Scientist: The target is a bacterial dehydrogenase. What sort of site does it offer a binder?

Colleague: A surface made of a loop near the N-terminus, one face of a helix and the edge of a beta strand.

Scientist: Here is the target sequence: MNNIFRPPFSEEQAAVLDPINQYFAGHANDNAAHMRAAFLPTAHIESMREGVFTSWPLDVYCERFKGTPAADEAERERIVDWIDVQGSAACARITLVHGATTFTDYFVLLKTEAGWKIANKAFHGEPT

And here is the starting minibinder, 64 residues long: MMFILVNFEGRRFYISRMVAKGHVFLLVENEGIYRVYVDGELVVETSDAEKFSELVEKIEELSK

Co-folded model of the target and the binder:
């Protein structure tokens, strides 16, 4: 009877928020160190845009973060849409409202000895 | 302390997760109700935002 209300999410779903929090901080601060904390070193960031496949290794992705937060950072919104966990594997969908572009991210994640890490990001951007 | 907006089953939750003193704290706000879980067990539930804010500060101090 001590726990008459439980959250609608599991302890492992909550733990998956750890690398996602780092990822959000990476965007918020335009900071590669947060991205390196969120992703496995072997991660790729991938998209299809106008029929063209793009795949960035993490090191290339990180070169895009210069430590200069966006001028509209205070108006940006970042939402975890859902998290699904099975054992040491997870996936999640993220919505980022970043000014004129809204991104949908799909993460696959792995639980490592250092905690949950993002193994891959596939994303789509479209006008807000 | 940073709270993340998470949608669960069409409902909005603001969540912060912290590990302090060997315990996992999950801090949750949903529809004006504030909850603190320690190692997965609900230990505080309140609609008093000021009481919750004081608890957040105490937990942050434990994490230092």
């Amino acid at each position: 009877m001590n726990n008459i209300f439980r959250p609608p999410f599991s302890e492992e779903q909550a733990a998956v928020l750890d690398p996602i929090n780092q990822y959000f901080a990476g965007h918020a601060n335009d900071n590669a160190a947060h991205m390196r904390a969120a992703f496995l070193p072997t991660a790729h960031i991938e998209s299809m845009r106008e029929g063209v496949f793009t795949s960035w290794p993490l090191d290339v992705y990180c070169e895009r973060f210069k430590g200069t937060p966006a001028a509209d950072e205070a108006e940006r919104e970042r939402i975890v849409d859902w998290i699904d966990v099975q054992g040491s594997a997870a996936c999640a969908r993220i919505t980022l409202v970043h000014g004129a572009t809204t991104f949908t991210d799909y993460f696959v994640l792995l639980k490592t000895e250092a905690g949950w890490k993002i193994a891959n990001k596939a994303f789509h951007g479209e006008p807000t | 302390m940073m709270f993340i907006l998470v949608n669960f089953e069409g409902r909005r939750f603001y969540i912060s997760r912290m590990v302090a003193k060997g315990h996992v704290f999950l801090l949750v706000e949903n529809e004006g109700i504030y909850r603190v879980y320690v190692d997965g067990e609900l230990v505080v539930e309140t609609s008093d935002a000021e009481k919750f804010s004081e608890l957040v500060e105490k937990i942050e101090e434990l994490s230092k």

Colleague: Every structure and effect on binding we discuss comes from computation rather than measurement. Each round mutates the current lead, the best design so far, and is judged against it.

Scientist: Does R17I improve binding to the target?

Colleague: No, a large regression is predicted. The binder's Arg17, on its second strand, lies against Ala14 and Ala15 of the target helix and forms a salt bridge with Asp18 there. With isoleucine, no reliable bound arrangement emerges. A short hydrocarbon cannot pair with a carboxylate, which may explain the loss.

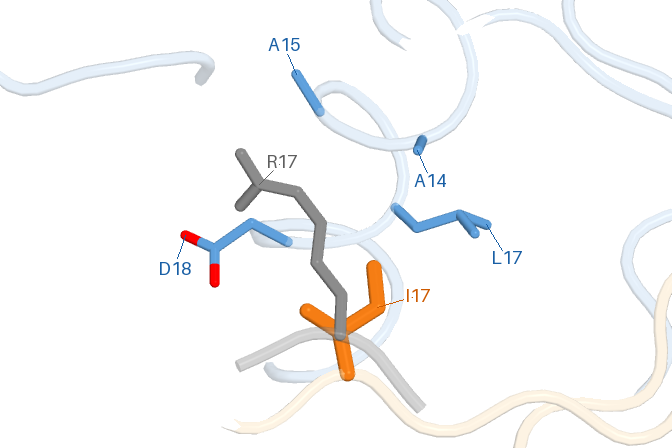
R17I beside target Ala14, Ala15 and Asp18, with the old side chain gray, the new one orange and target residues blue. These views use one predicted model apiece and draw its polar contacts as dashes; the text goes by what most predictions agree on, which may be fewer bonds.

Scientist: Does I15F push affinity up or down?

Colleague: Far down, in the prediction. Binder Ile15, also on the second strand, meets the target's Phe9 and Leu17, spanning loop and helix. The variant cannot be placed with confidence. Phenylalanine is still hydrophobic, so I suspect its size and shape are the trouble.

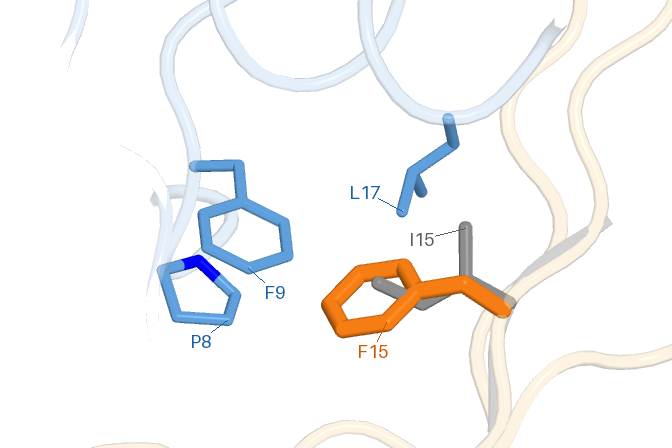
I15F with target Pro8, Phe9 and Leu17.

Scientist: Is I4M/R12N worth making?

Colleague: Not for binding; essentially no change is expected. On the binder's first strand, Ile4 touches target Asn21 and Phe24, and flexible methionine also reaches Leu17 and Ile20 on that helix. Meanwhile, binder Arg12 gives up a salt bridge to target Glu77, and asparagine finds no lasting partner. The effects may cancel, or both may be small. The current lead stays.

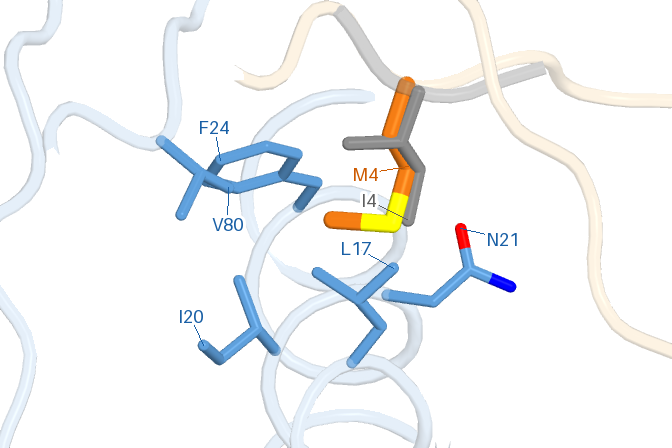
I4M with target Leu17, Ile20, Asn21 and Phe24.

Scientist: Should L26G/V28F count as a gain-of-binding variant?

Colleague: No, it is predicted to lose heavily. On the binder's third strand, Leu26 rests against target Phe9 and Ala14, while Val28 only grazes that same Phe9. The variant has no convincing bound structure. Glycine removes a hydrophobic side chain and can loosen a strand, and phenylalanine may crowd its neighbors. Either could be responsible.

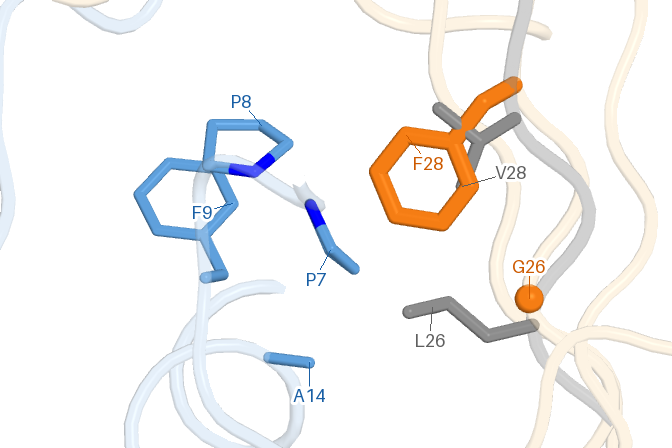
L26G/V28F with target Pro7, Pro8, Phe9 and Ala14.

Scientist: Is M2S/I4F an improvement?

Colleague: No, computed binding falls sharply. Binder Met2, in a loop, just brushes target Asn21, while binder Ile4 sits against target Asn21 and Phe24. After the mutations, the binder's placement is uncertain. A rigid ring at position 4 might fit poorly against the helix, but its effect cannot be separated from the serine's.

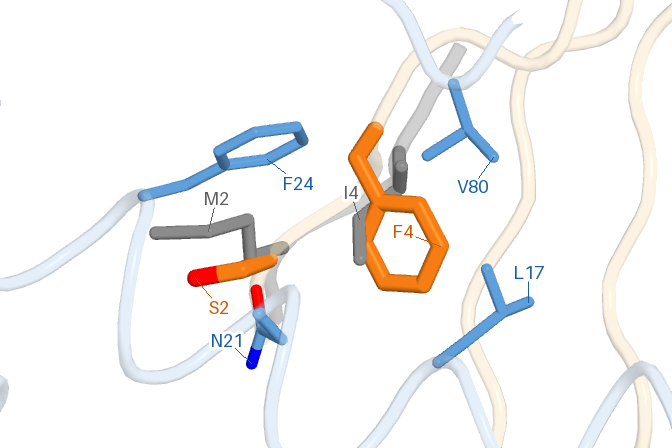
M2S/I4F with target Leu17, Asn21, Phe24 and Val80.

Scientist: Which way does F13Y/R17H move affinity?

Colleague: Down, as modelled. Binder Phe13 contacts target Pro8 and Phe9, whereas tyrosine here keeps only Pro8. Binder His17 still lies on target Ala14 and Ala15, but a hydrogen bond replaces the salt bridge to Asp18. Among other shifts, binder Leu26 leaves target Phe9 and Ala14 for Pro7. Histidine is mostly uncharged, so weaker attraction is plausible, though this pair doesn't isolate it.

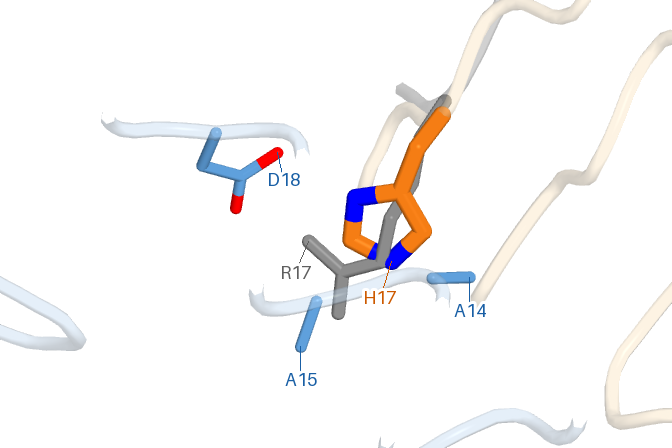
R17H with target Ala14, Ala15 and Asp18.

Scientist: What about R12D/R17P? Worth it?

Colleague: Probably not; binding is predicted to fall a long way. Both binder arginines form salt bridges, to target Glu77 and Asp18 respectively, and without them no dependable complex is modelled. Aspartate could repel the target's Glu77, while proline has no charge and may distort the binder's second strand.

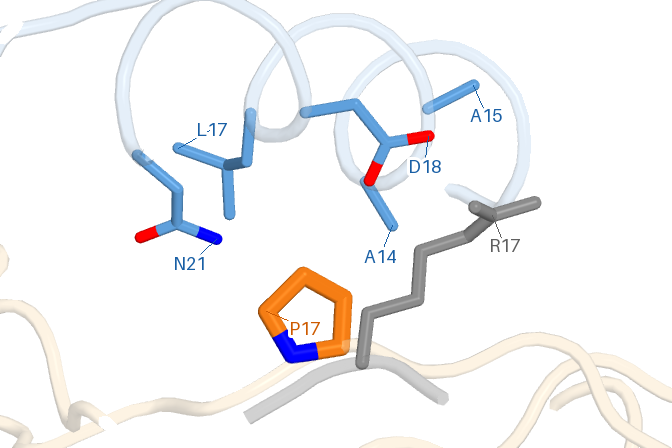
R17P with target Ala14, Ala15, Leu17 and Asp18.

Scientist: Should Y37F be considered a gain-of-binding variant?

Colleague: Yes, it gains binding in the prediction. Tyr37, on the binder's fourth strand, lies against target Pro7. Phenylalanine keeps that contact and adds target Phe5, while binder Met2 picks up target Ala25. Removing the hydroxyl probably suits this nonpolar stretch of loop. Y37F joins the current lead.

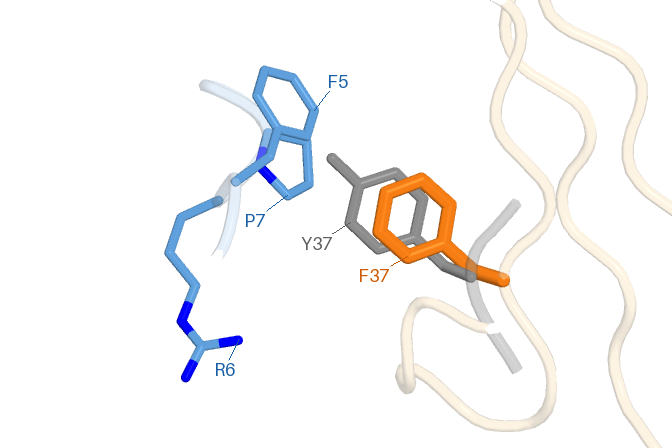
Y37F with target Phe5, Arg6 and Pro7.

Scientist: Does L5P/F13Y improve on that?

Colleague: Yes, an improvement is predicted. Like the leucine before it, binder Pro5 touches target Ile79 and makes a backbone hydrogen bond with Val80; proline lacks an amide hydrogen, but its carbonyl can still accept one. Binder Tyr13 keeps both target Pro8 and Phe9 this time. Binder Arg12 now reaches target Ile79, and binder Val28 reaches target Phe9. Proline may steady the strand in a useful shape, but neither mutation can take sole credit. Both carry forward.

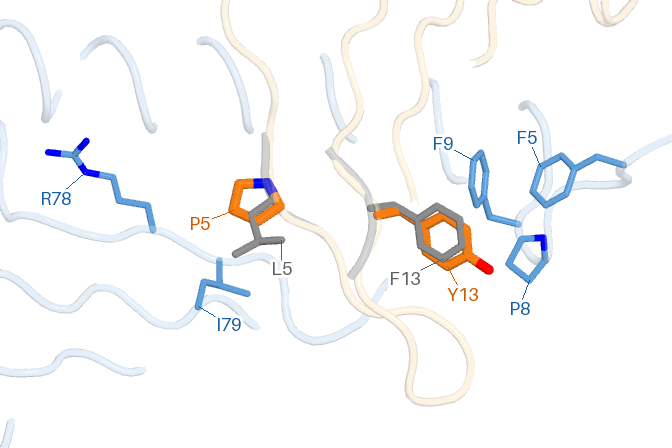
L5P/F13Y with target Phe5, Pro8, Phe9 and Ile79.

Scientist: Would you expect R11Q/M18V to send affinity up or down?

Colleague: Up, by the computation. Neither of these second-strand binder positions has a persistent target contact before or after, so the contacts don't explain the gain. Valine generally favors strands, but an effect on the binder's own fold is only a guess. Both mutations enter the current lead.

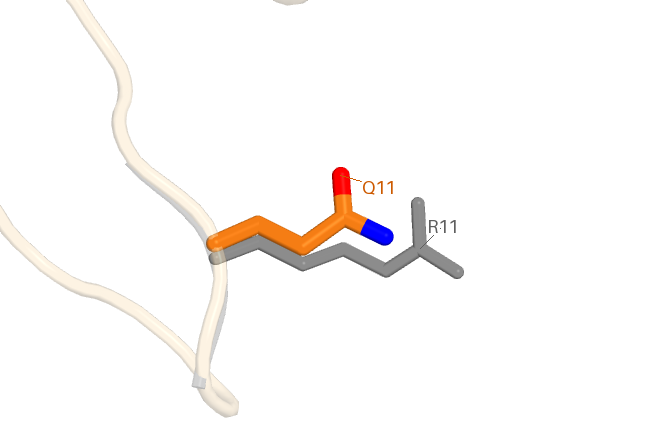
R11Q, with no target residue near enough to be drawn.

Scientist: I'm thinking about F8H. Is it worthwhile?

Colleague: Probably not; a steep drop in binding is expected. Phe8, on the binder's first strand, nestles against target Pro8 and Phe9. Histidine retains only Pro8, and other contacts slip, including binder Val6 with target Leu17 and binder Ile4 with target Ile20. A smaller, more polar ring seems a poor match for this hydrophobic patch.

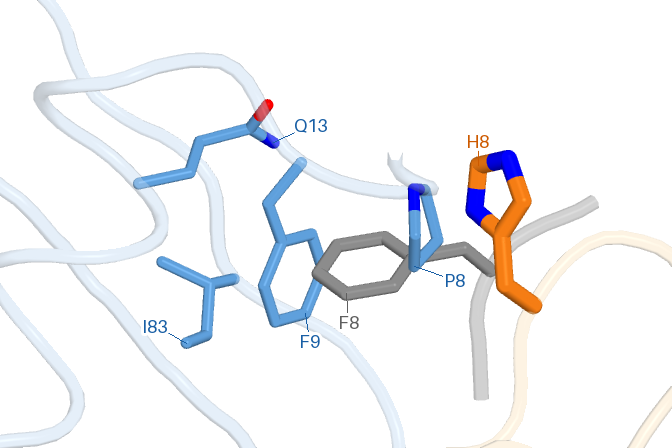
F8H with target Pro8, Phe9, Gln13 and Ile83.

Scientist: Does V6A/F8N qualify as a gain of binding?

Colleague: No, the modelled loss is large. Binder Val6 touches target Leu17 and Val80; alanine keeps Val80 but trades Leu17 for Phe9. Binder Asn8 still meets target Phe9 and hydrogen bonds to the backbone of Pro8, while binder Tyr13 loses target Phe9. New contacts appear, including a salt bridge from binder Arg17 to target Glu11, but they apparently cannot replace the lost hydrophobic bulk.

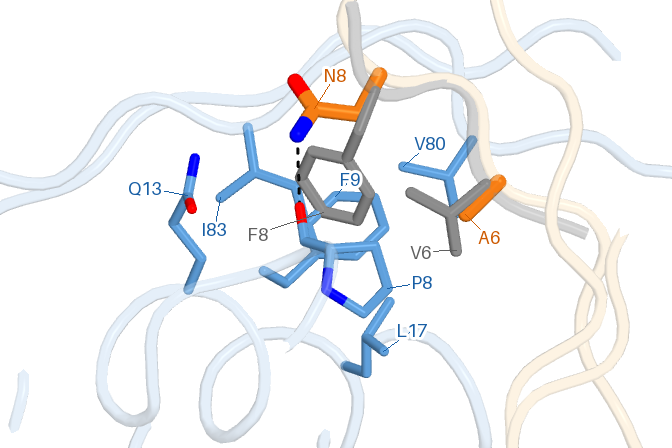
V6A/F8N with target Pro8, Phe9, Leu17 and Val80.

Scientist: Does V6N/R35H represent an improvement?

Colleague: No, a severe regression is predicted. In the current lead, binder Val6 lies against target Leu17 and Val80, and Arg35, on the binder's fourth strand, against target Phe5. The variant yields no trustworthy placement. Burying a polar amide at position 6 could be costly, and the shorter histidine may contribute.

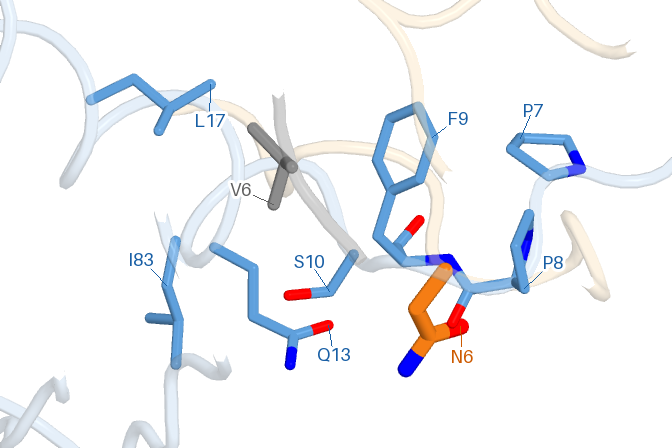
V6N laid onto the earlier design's pose, with target Pro8, Phe9, Leu17 and Ile83.

Scientist: Does V6L raise or lower affinity?

Colleague: It lowers predicted affinity greatly. Leucine keeps target Val80 but exchanges Leu17 for Phe9 and Ile83. Binder Leu26 also loses target Phe9, and binder Glu9 loses target Pro8. Hydrophobicity alone seems insufficient here: the longer side chain probably disturbs a fit that compact valine allows.

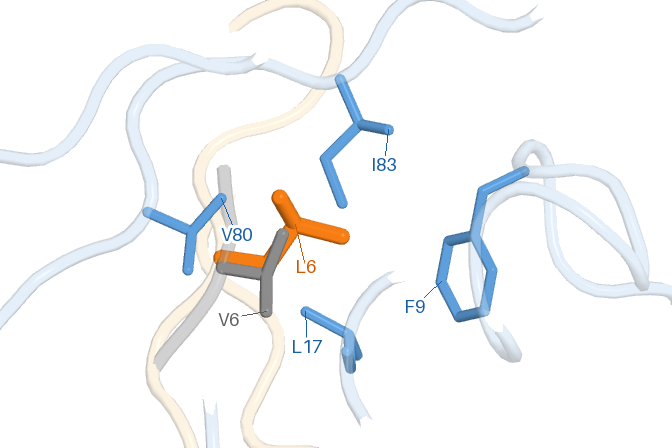
V6L with target Phe9, Leu17, Val80 and Ile83.

Scientist: Would I4L/R12E be worth it?

Colleague: Probably not; binding is predicted to fall. Binder position 4 touches target Leu17, Ile20, Asn21 and Phe24 with either side chain, and position 12 stays on target Ile79, so the contacts offer no explanation. Leucine's different branching might matter, as might a negative charge near the target's Glu77.

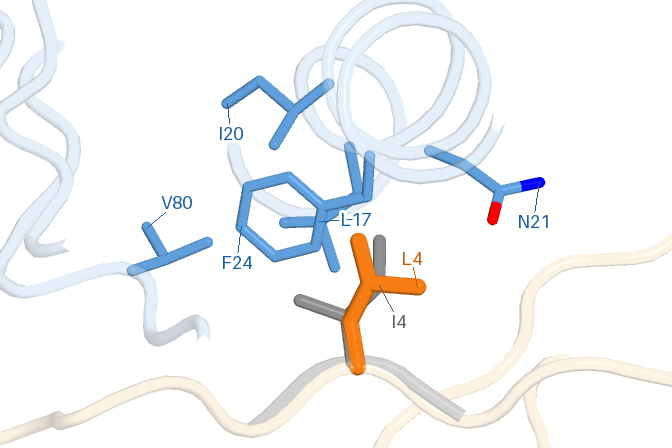
I4L with target Leu17, Ile20, Asn21 and Phe24.

Scientist: Is V6Y/R17T a gain-of-binding variant?

Colleague: No, its computed binding is far weaker, with no credible bound arrangement. Tyrosine is probably too large for the space binder Val6 fills beside target Leu17 and Val80, and threonine cannot reproduce binder Arg17's salt bridge to target Asp18. The current lead is unchanged.

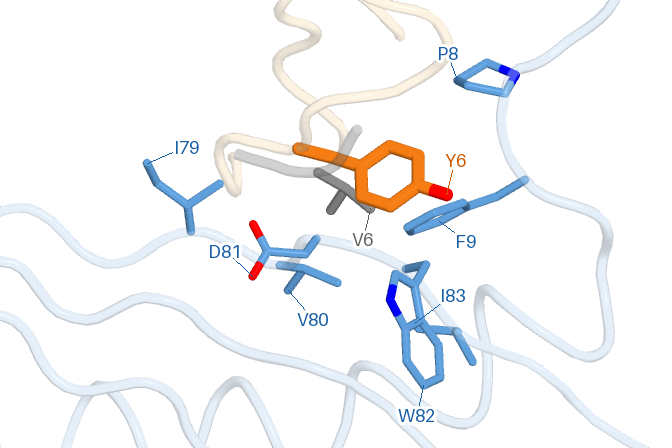
V6Y with target Pro8, Phe9, Val80 and Ile83.

Scientist: Which design is best overall?

Colleague: The one carrying L5P/R11Q/F13Y/M18V/Y37F. Its predicted binding is far better than the starting design's, and its interface is modelled with confidence.

Its sequence is: MMFIPVNFEGQRYYISRVVAKGHVFLLVENEGIYRVFVDGELVVETSDAEKFSELVEKIEELSK

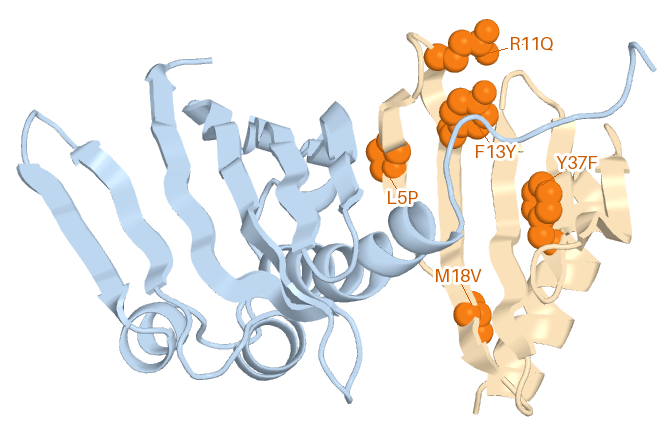
The final complex, with the target pale blue, the binder pale orange and side chains that differ from the start as orange spheres.

Scientist: So what does this target want from a binder?

Colleague: The predictions favor strand pairing surrounded by closely fitted hydrophobic side chains. Binder Pro5 and Asn7 make backbone hydrogen bonds with target Val80. Binder Ile4, Val6 and Ile15 gather around target Leu17, where beta-branched residues do well, although methionine seems tolerable at position 4. The target's loop, from Phe5 to Phe9, is covered by binder Phe8, Tyr13 and Phe37, assisted by Leu26 and Val28. Phenylalanine is preferred to histidine at 8 and to tyrosine at 37. At binder position 17, the favored choice is arginine, long and positive enough to pair with target Asp18.

The same predictions argue against enlarging binder Val6 or Ile15, putting polar groups at 6 or 8, and giving up Arg17. They support keeping L5P/F13Y and R11Q/M18V as pairs, since the share of each mutation is unknown.